# Editing a nanobody against coffee R1A-3

The target is late blight resistance protein homolog R1A-3 from Coffea arabica.

Target sequence: MEGQRWELMEGGFPKLRVLTLTYFKVVEWTETDPDSDDYFLCLQQLNLDSTRILKMMPSCLGRISTLETIEIDHCGDRVKSLVREIEEAQKNYGNVNLEIIID

Starting nanobody, numbered sequentially along the chain: DVQLVESGGGLVQAGGSLRVSCAASGRTSSLRDMGWFRQAPGKEREFVAAINLSRGRTYYADSVKGRFTISRDSAKNTVYLQMNSLKPEDTAVYYCAAIPKDKYYYGFRPSDLDYWGQGTQVTVSS

Predicted complex (target, then binder):
């Protein structure tokens, strides 16, 4: 079954500090230009709850230097794997403050 | 296909500077990011720096921020790593790496990189 796709637009959510997605019914959550960093410029916390069909997240999540916490709850193995990839990227890019909470 | 060749390694005293280069050849227009990893004896490869080839955004490991600068000369398909204020712990083989445009990835991880150079030795004496 094909799920929904959502593309994050450049300049999106420039003041958002906390994003919580519950029962997020998107399969592919990406961005329009993977080479841009003009996304979520102030984002500190990402919370995913009961988001089980998500297979892709925006690549920019690996590069956002303001990100402090990613918490996932009831999201399944694919989402856990994506969050671990993001964590590794963030640590490589010098964000040693990122905390990952997986329930 | 793409080939990466590093140069410019050598022996330098602590506090000194050194510039290493990575020349790319082949289908270089297919590359999204280029960057540097390093590997000291007995250690895993670690990320050093990367540059996005279309937008010029740069990224640095925390251990090198403020001391190292990555840059690009697009006319020569060459990426440079200027290393200042060198410390003995910077001693390593420095590897150039690249990732293509058609790969979706979250960061500059060794497992995601398709293209690697042979490495160039940098030795910092105390």
């Amino acid at each position: 079954m094909e799920g929904q796709r959502w593309e994050l637009m450049e300049g999106g959510f420039p003041k958002l500090r906390v994003l919580t997605l519950t029962y997020f019914k998107v399969v592919e959550w990406t961005e329009t230009d993977p080479d841009s960093d003009d996304y979520f410029l102030c984002l500190q916390q990402l919370n995913l709850d009961s988001t089980r069909i998500l297979k892709m997240m925006p690549s920019c999540l690996g590069r956002i230097s303001t990100l402090e916490t990613i918490e996932i709850d009831h999201c399944g193995d694919r989402v856990k794997s994506l969050v671990r990839e993001i964590e590794e990227a963030q640590k490589n890019y010098g964000n040693v403050n990122l905390e990952i909470i997986i329930d | 296909d793409v080939q990466l060749v590093e140069s410019g390694g050598g022996l330098v005293q602590a506090g000194g500077s050194l510039r290493v280069s990575c020349a790319a050849s082949g289908r270089t227009s297919s590359l999204r990011d280029m960057g540097w990893f390093r590997q000291a004896p007995g250690k895993e490869r670690e990320f050093v720096a990367a540059i996005n080839l279309s937008r010029g955004r740069t990224y640095y490991a925390d251990s090198v921020k403020g001391r190292f600068t990555i840059s690009r000369d697009s006319a020569k398909n060459t990426v440079y790593l200027q290393m200042n204020s060198l410390k003995p712990e910077d001693t390593a083989v420095y590897y150039c790496a690249a990732i293509p445009k058609d790969k979706y990835y979250y960061g500059f991880r060794p497992s995601d990189l398709d293209y690697w150079g042979q490495g160039t030795q940098v030795t910092v004496s105390s």

Every structure and outcome here is a model's prediction, plausible but untested by experiment.

1. What happens when the binder takes Tyr59 to Phe, Tyr105 to His and Tyr106 to Ser? By the model, this mutant is far less likely to bind than the starting design, which remains the incumbent. Tyr106 lies against target Met57, Pro58, Ser59, Leu82, Glu85 and Ile86, a largely nonpolar patch that serine is probably too small to cover. Phe59 lacks the hydroxyl that bonds to target Asp37 and Arg63, while Tyr105 has little contact to lose. The mutant cannot be placed reliably, and no single edit can be blamed.

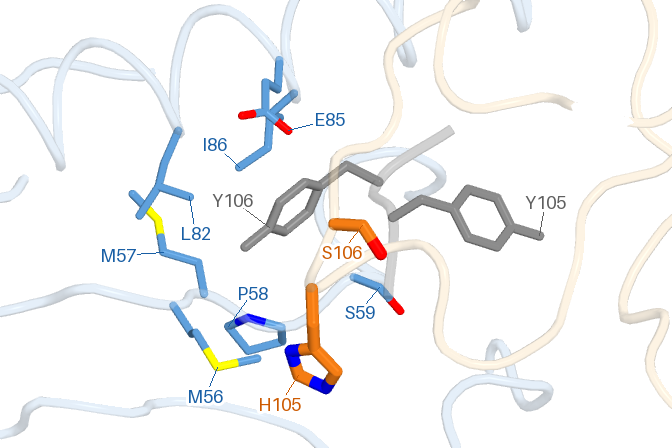
Tyr106 to Ser and Tyr105 to His are overlaid on the incumbent's pose, with old side chains gray, new ones orange and target residues, including Met57, Pro58 and Ser59, blue. The close-ups each come from a single predicted structure, whose polar contacts are dashed; the text counts only contacts that most of the models share.

2. How does Tyr106 to Phe fare alone? The modelled chance of binding is about the same, and the incumbent stays. The ring keeps all its packing partners but gives up a hydrogen bond to the backbone of target Met57. Nearby, binder Tyr104 loses its contacts with target Glu31 and Ser59. This suggests that the ring at 106 matters more than its hydroxyl.

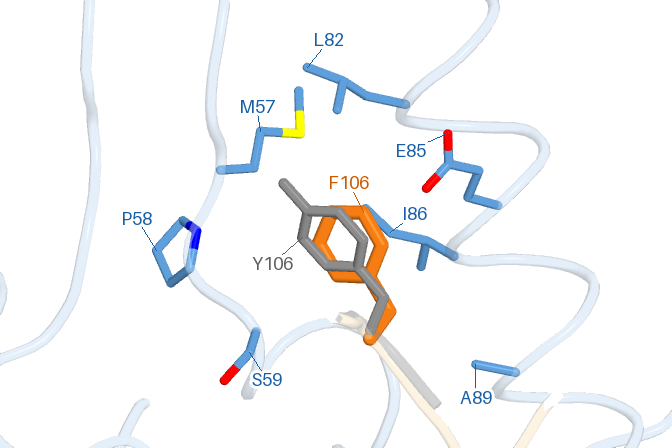
Tyr106 to Phe is shown among target Met57, Pro58, Leu82, Glu85 and Ile86.

3. What does Arg55 to Ser do in the binder's CDR2 loop? It makes binding far less likely, by the model, and is dropped. Arg55 forms salt bridges with target Glu10 and Asp33 and rests against Asp35 and Ser36. With serine, the model finds no convincing arrangement of the complex. This acidic patch probably needs the reach and positive charge that arginine supplies.

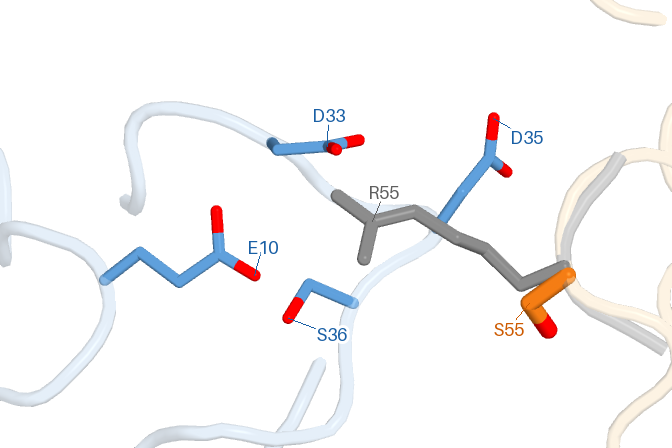
Arg55 to Ser is overlaid on the incumbent's pose beside target Glu10, Asp33, Asp35 and Ser36.

4. What comes of combining Ser54 to Val, Tyr106 to Phe and Leu113 to Ile? The model rates this mutant more likely to bind, and it becomes the incumbent. Binder position 54 trades a hydrogen bond to target Asp35 for packing against it. Phe106 brings the same contact changes as before, and neither residue at 113 steadily touches the target. Since Phe106 alone is neutral, the gain plausibly involves Val54 or Ile113, but their effects cannot be separated.

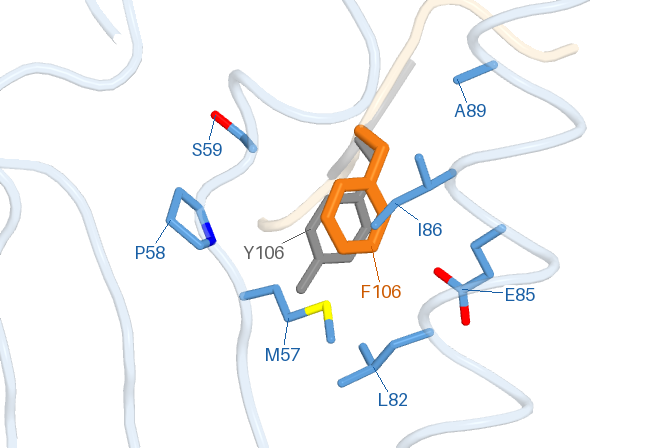
Tyr106 to Phe appears with target Met57, Pro58, Ser59, Leu82 and Ile86.

5. And Pro110 to Glu, in the binder's CDR3 loop? Binding is more likely by the model, so Glu110 joins the incumbent. The proline only grazes target Asn92, and the glutamate has no lasting partner. Elsewhere, binder Tyr104 gains packing on target Met57 and Ser59 and a bond to the Ser59 backbone, while binder Tyr59 loses its bond to target Arg63. Removing a rigid proline may let the loop settle differently, though contacts at 110 itself do not explain the gain.

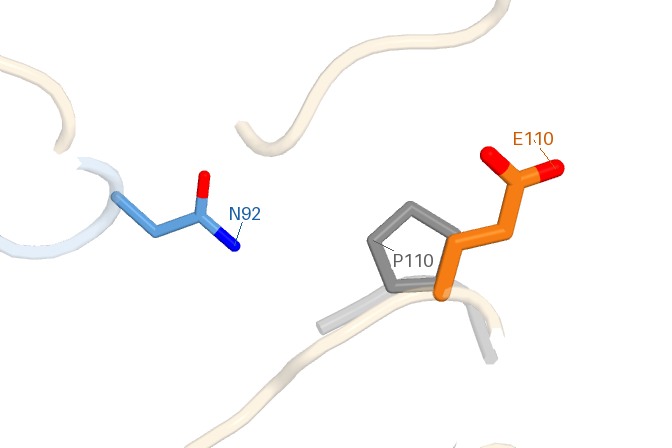
Pro110 to Glu is shown near target Asn92.

6. Where do Val54 to Asn, Tyr59 to Ile and Phe108 to Trp lead? The mutant is less likely to bind, by the model, and is set aside. Asn54 adds a hydrogen bond to target Asp35, but Ile59 loses the one to target Asp37. Trp108 keeps its backbone bonds to target Asn92 and Tyr93 yet no longer packs against Tyr93. Binder Arg57 gains bonds to the target backbone while nearing the like-charged target Arg63, and binder Arg55 and Tyr104 shed some contacts. Together, the losses seem to outweigh the new bonds.

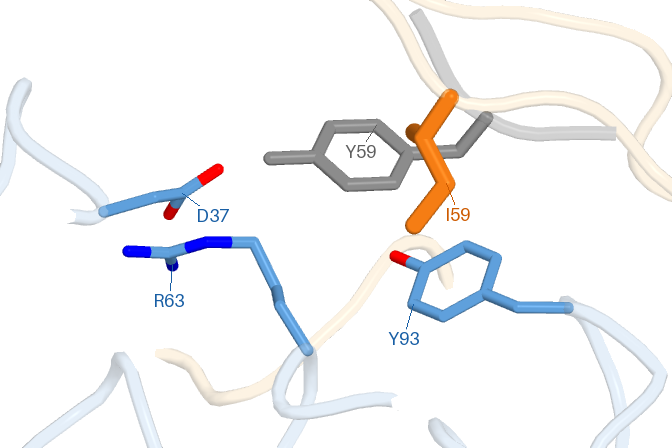
Tyr59 to Ile is shown with target Asp37, Arg63 and Tyr93.

7. What if the edits are Arg32 to Phe, Tyr104 to Asn and Phe106 to Val? The predicted chance of binding falls steeply, and the incumbent stands. Binder Arg32, in CDR1, makes a salt bridge with target Asp35 that phenylalanine cannot form. Tyr104 lies along target Met56, Met57 and Ser59, and Phe106 covers the neighbouring patch. The mutant has no dependable pose, but losing a charge and both rings could weaken separate parts of the interface at once.

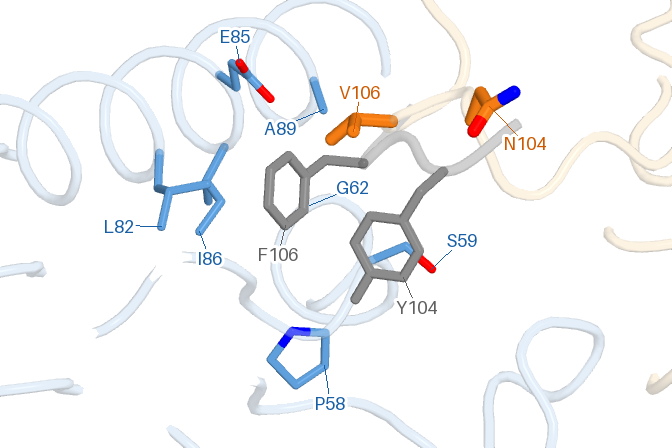
Phe106 to Val and Tyr104 to Asn appear near target Pro58, Ser59, Leu82 and Ile86.

8. What is the effect of Ser111 to Ala? By the model, the mutant is about as likely to bind as the incumbent, and the edit is not adopted. Neither side chain at this CDR3 position makes a steady contact with the target, which fits the lack of effect.

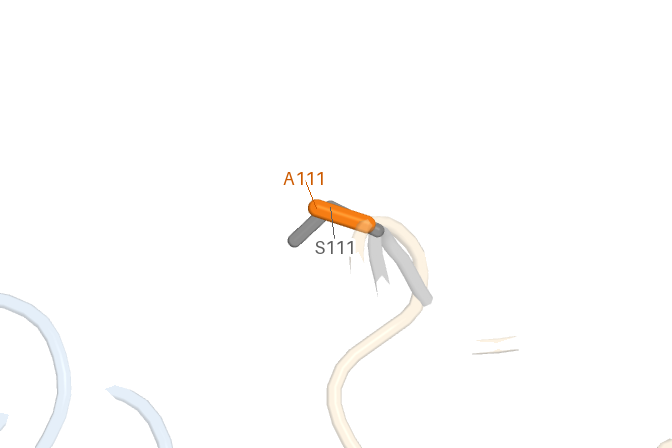
Ser111 to Ala is shown with no target residue close enough to draw.

9. How does the binder respond to Val54 to Ala, Phe106 to Ile and Phe108 to Glu? It becomes much less likely to bind, by the model, so none is kept. Alanine offers target Asp35 less surface than valine, and isoleucine lacks the flat ring that covers target Pro58 and Ile86. Glu108 replaces a ring resting on target Tyr93 with an acid, near a helix that already carries acids. Any of these could contribute, and there is no trustworthy pose to decide among them.

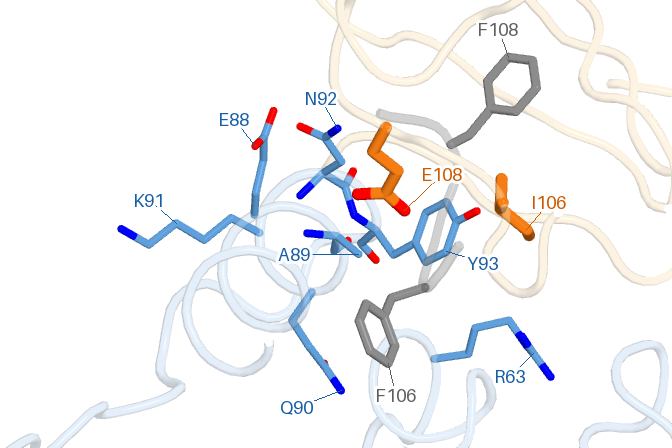
Phe106 to Ile and Phe108 to Glu are overlaid on the incumbent's pose near target Glu88, Ala89, Asn92 and Tyr93.

10. What about Phe106 to Tyr, Ser111 to Ala and Asp114 to Ser? This mutant is more likely to bind, by the model, and takes over as incumbent. Tyr106 keeps the packing and restores the bond to the backbone of target Met57. Binder positions 111 and 114 have no steady contacts before or after. Meanwhile, binder Tyr104 stops packing on target Met57, and binder Asp112 approaches the like-charged target Glu85. The earlier neutral swaps at 106 and 111 point toward Ser114 or the combination, but the contacts offer no clear explanation.

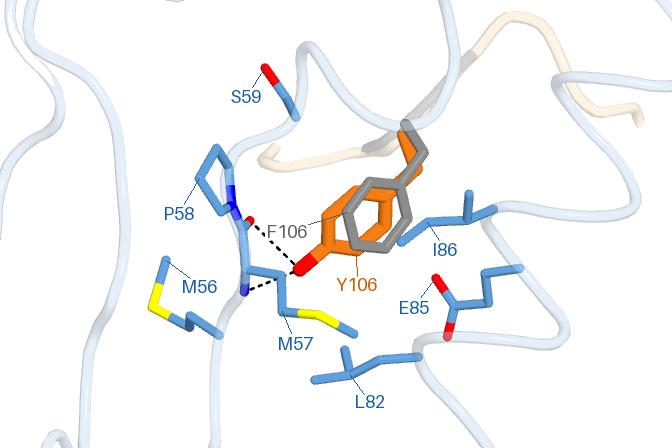
Phe106 to Tyr is shown among target Met57, Pro58, Ser59, Leu82 and Glu85.

11. What follows from Val54 to Gly, Arg57 to Phe and Tyr59 to Phe, all in CDR2? The model finds binding far less likely, and the incumbent holds. Gly54 loses touch with target Asp35. Phe57 spreads over target Asp35, Ser36, Asp37 and Arg63 but forfeits the salt bridge to Asp37. Phe59 still rests on target Arg63 and Tyr93, without its hydrogen bond to Asp37. Stripping both polar partners from that aspartate may be costly, as may glycine's flexibility.

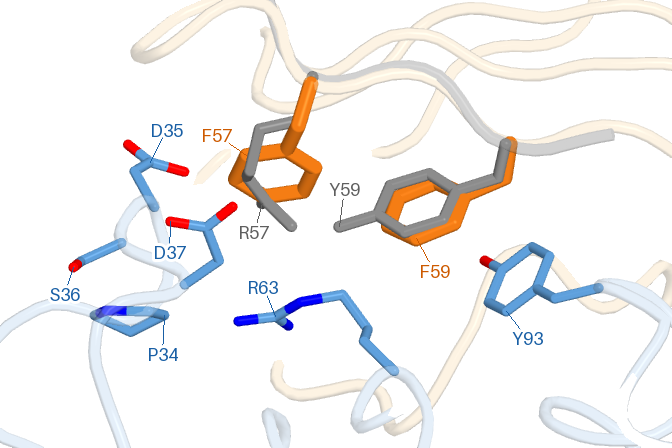
Arg57 to Phe and Tyr59 to Phe appear with target Asp35, Ser36, Asp37, Arg63 and Tyr93.

12. How does Arg57 to Tyr do by itself? The predicted likelihood of binding is essentially unchanged, and the incumbent keeps its arginine. Tyrosine lies against target Ser36 and Asp37 with no salt bridge, while binder Arg55 loses its packing on Ser36. The charge at 57 therefore seems dispensable here, and its loss alone is unlikely to explain the previous mutant.

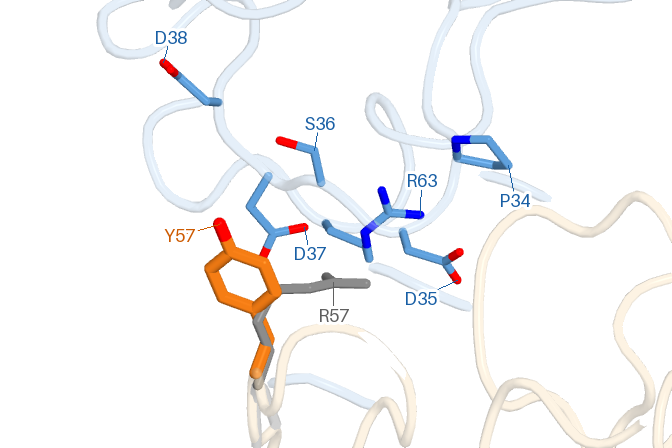
Arg57 to Tyr is shown beside target Asp35, Ser36, Asp37 and Arg63.

13. What do Arg32 to Leu, Tyr105 to Met and Tyr106 to Lys bring? By the model, binding is far less likely, and the edits are discarded. Leucine cannot keep the salt bridge to target Asp35, and lysine would put a charge where the ring meets target Met57, Leu82 and Ile86. Tyr105 only brushes target Ser59, making it a weaker suspect. These remain inferences, since the mutant's placement is uncertain.

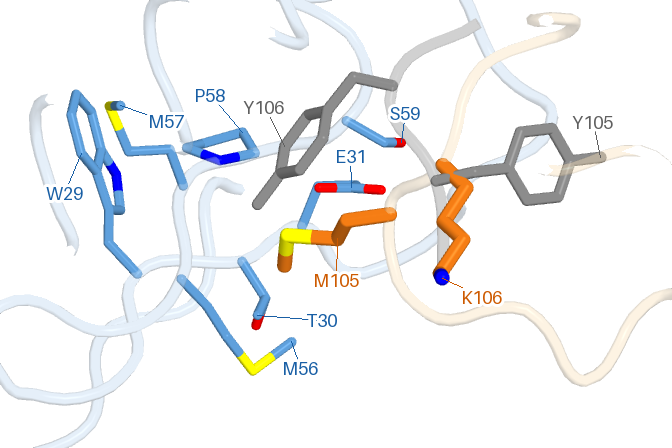
Tyr106 to Lys and Tyr105 to Met are overlaid on the incumbent's pose near target Glu31, Met56, Met57 and Ser59.

14. How do Asn52 to Ile, Val54 to His and Gly107 to Arg compare with the incumbent? They leave the binder much less likely to bind, by the model, and are not carried forward. Isoleucine cannot make Asn52's hydrogen bond to target Asp35, and histidine adds bulk beside that same aspartate. Gly107 skims target Ala89 and Tyr93, where arginine may not fit. No reliable pose emerges to confirm such crowding.

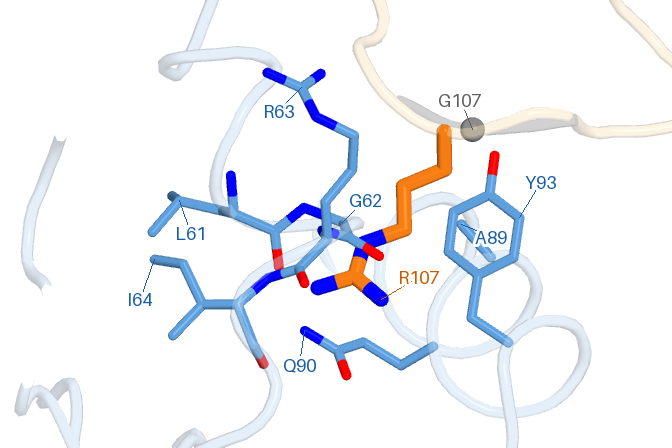
Gly107 to Arg is overlaid on the incumbent's pose among target Gly62, Arg63, Ala89 and Tyr93.

15. What happens with Phe108 to Gln alone? The modelled chance of binding drops sharply, so Phe108 stays. In the incumbent, its backbone bonds to target Asn92 and Tyr93 while its ring leans on Tyr93. Glutamine has the same backbone atoms, yet the model cannot settle on a complex. The ring probably helps seat this part of the loop, which fits the aromatic Trp108 keeping those backbone bonds earlier.

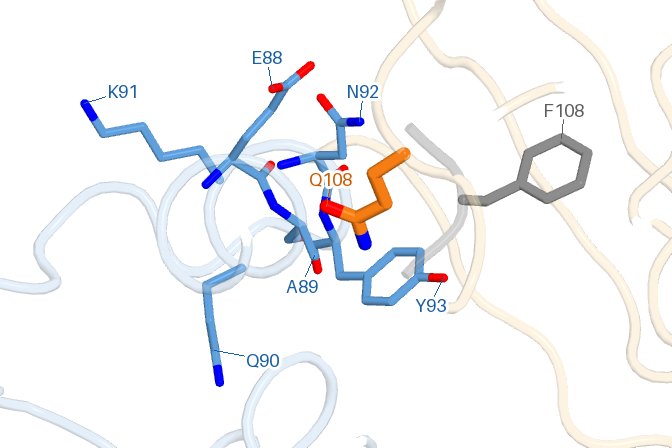
Phe108 to Gln is overlaid on the incumbent's pose beside target Ala89, Asn92 and Tyr93.

16. What results from Asn52 to Tyr, Tyr104 to Ile and Tyr106 to Leu? The mutant is far less likely to bind, by the model, and the incumbent remains. Asn52 bonds to target Asp35, Tyr104 to target Glu31 and the backbone of Met57 and Ser59, and Tyr106 to the Met57 backbone. The mutant has no well-defined pose. Branched side chains may substitute poorly for the rings, or Tyr52 may be too large for its site.

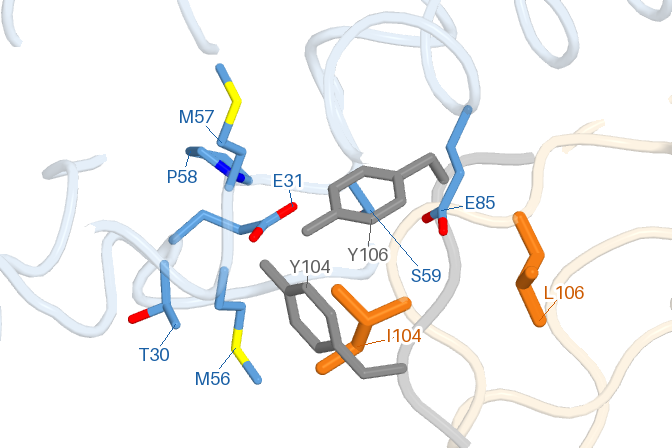
Tyr106 to Leu and Tyr104 to Ile appear with target Glu31, Met56, Met57, Pro58 and Ser59.

The best design is mutant 10, which by the model is far more likely to bind than the start and has a confidently predicted interface. It carries Ser54 to Val, Pro110 to Glu, Ser111 to Ala, Leu113 to Ile and Asp114 to Ser.

Final sequence: DVQLVESGGGLVQAGGSLRVSCAASGRTSSLRDMGWFRQAPGKEREFVAAINLVRGRTYYADSVKGRFTISRDSAKNTVYLQMNSLKPEDTAVYYCAAIPKDKYYYGFREADISYWGQGTQVTVSS

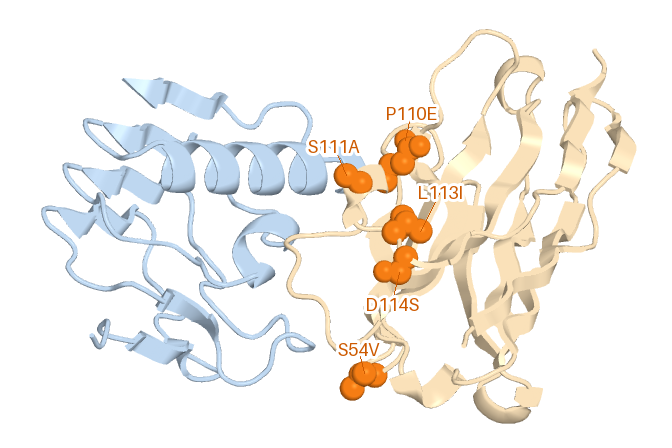
The final complex shows the target in pale blue and the binder in pale orange, with side chains that differ from the start as orange spheres.

The predictions favor a binder that meets the target's acidic loops with positive and hydrogen-bonding side chains. Binder Arg55, reaching target Glu10 and Asp33, has the clearest support. Binder Arg32 and Asn52 at target Asp35, and binder Tyr59 at target Asp37, also look worth keeping, though they are changed only alongside other edits. Valine suits position 54, and 57 accepts arginine or tyrosine.

In CDR3, the predictions favor aromatic rings: Tyr104 along target Met56 and Ser59, tyrosine or phenylalanine at 106 over target Pro58, Leu82 and Ile86, and Phe108 against target Tyr93. Binder Arg109 pairs with target Glu85 and Glu88, and framework Phe47 and Lys65 contact target Tyr93, but none of these three is tested. Every improved mutant includes an edit within binder positions 110 to 114, a stretch with little direct contact that appears to offer room for tuning. The changes to avoid, by the model, are trading Arg55 for a small neutral residue, putting a polar side chain in place of Phe108 and, on the evidence of combined edits, removing the rings at 104 and 106.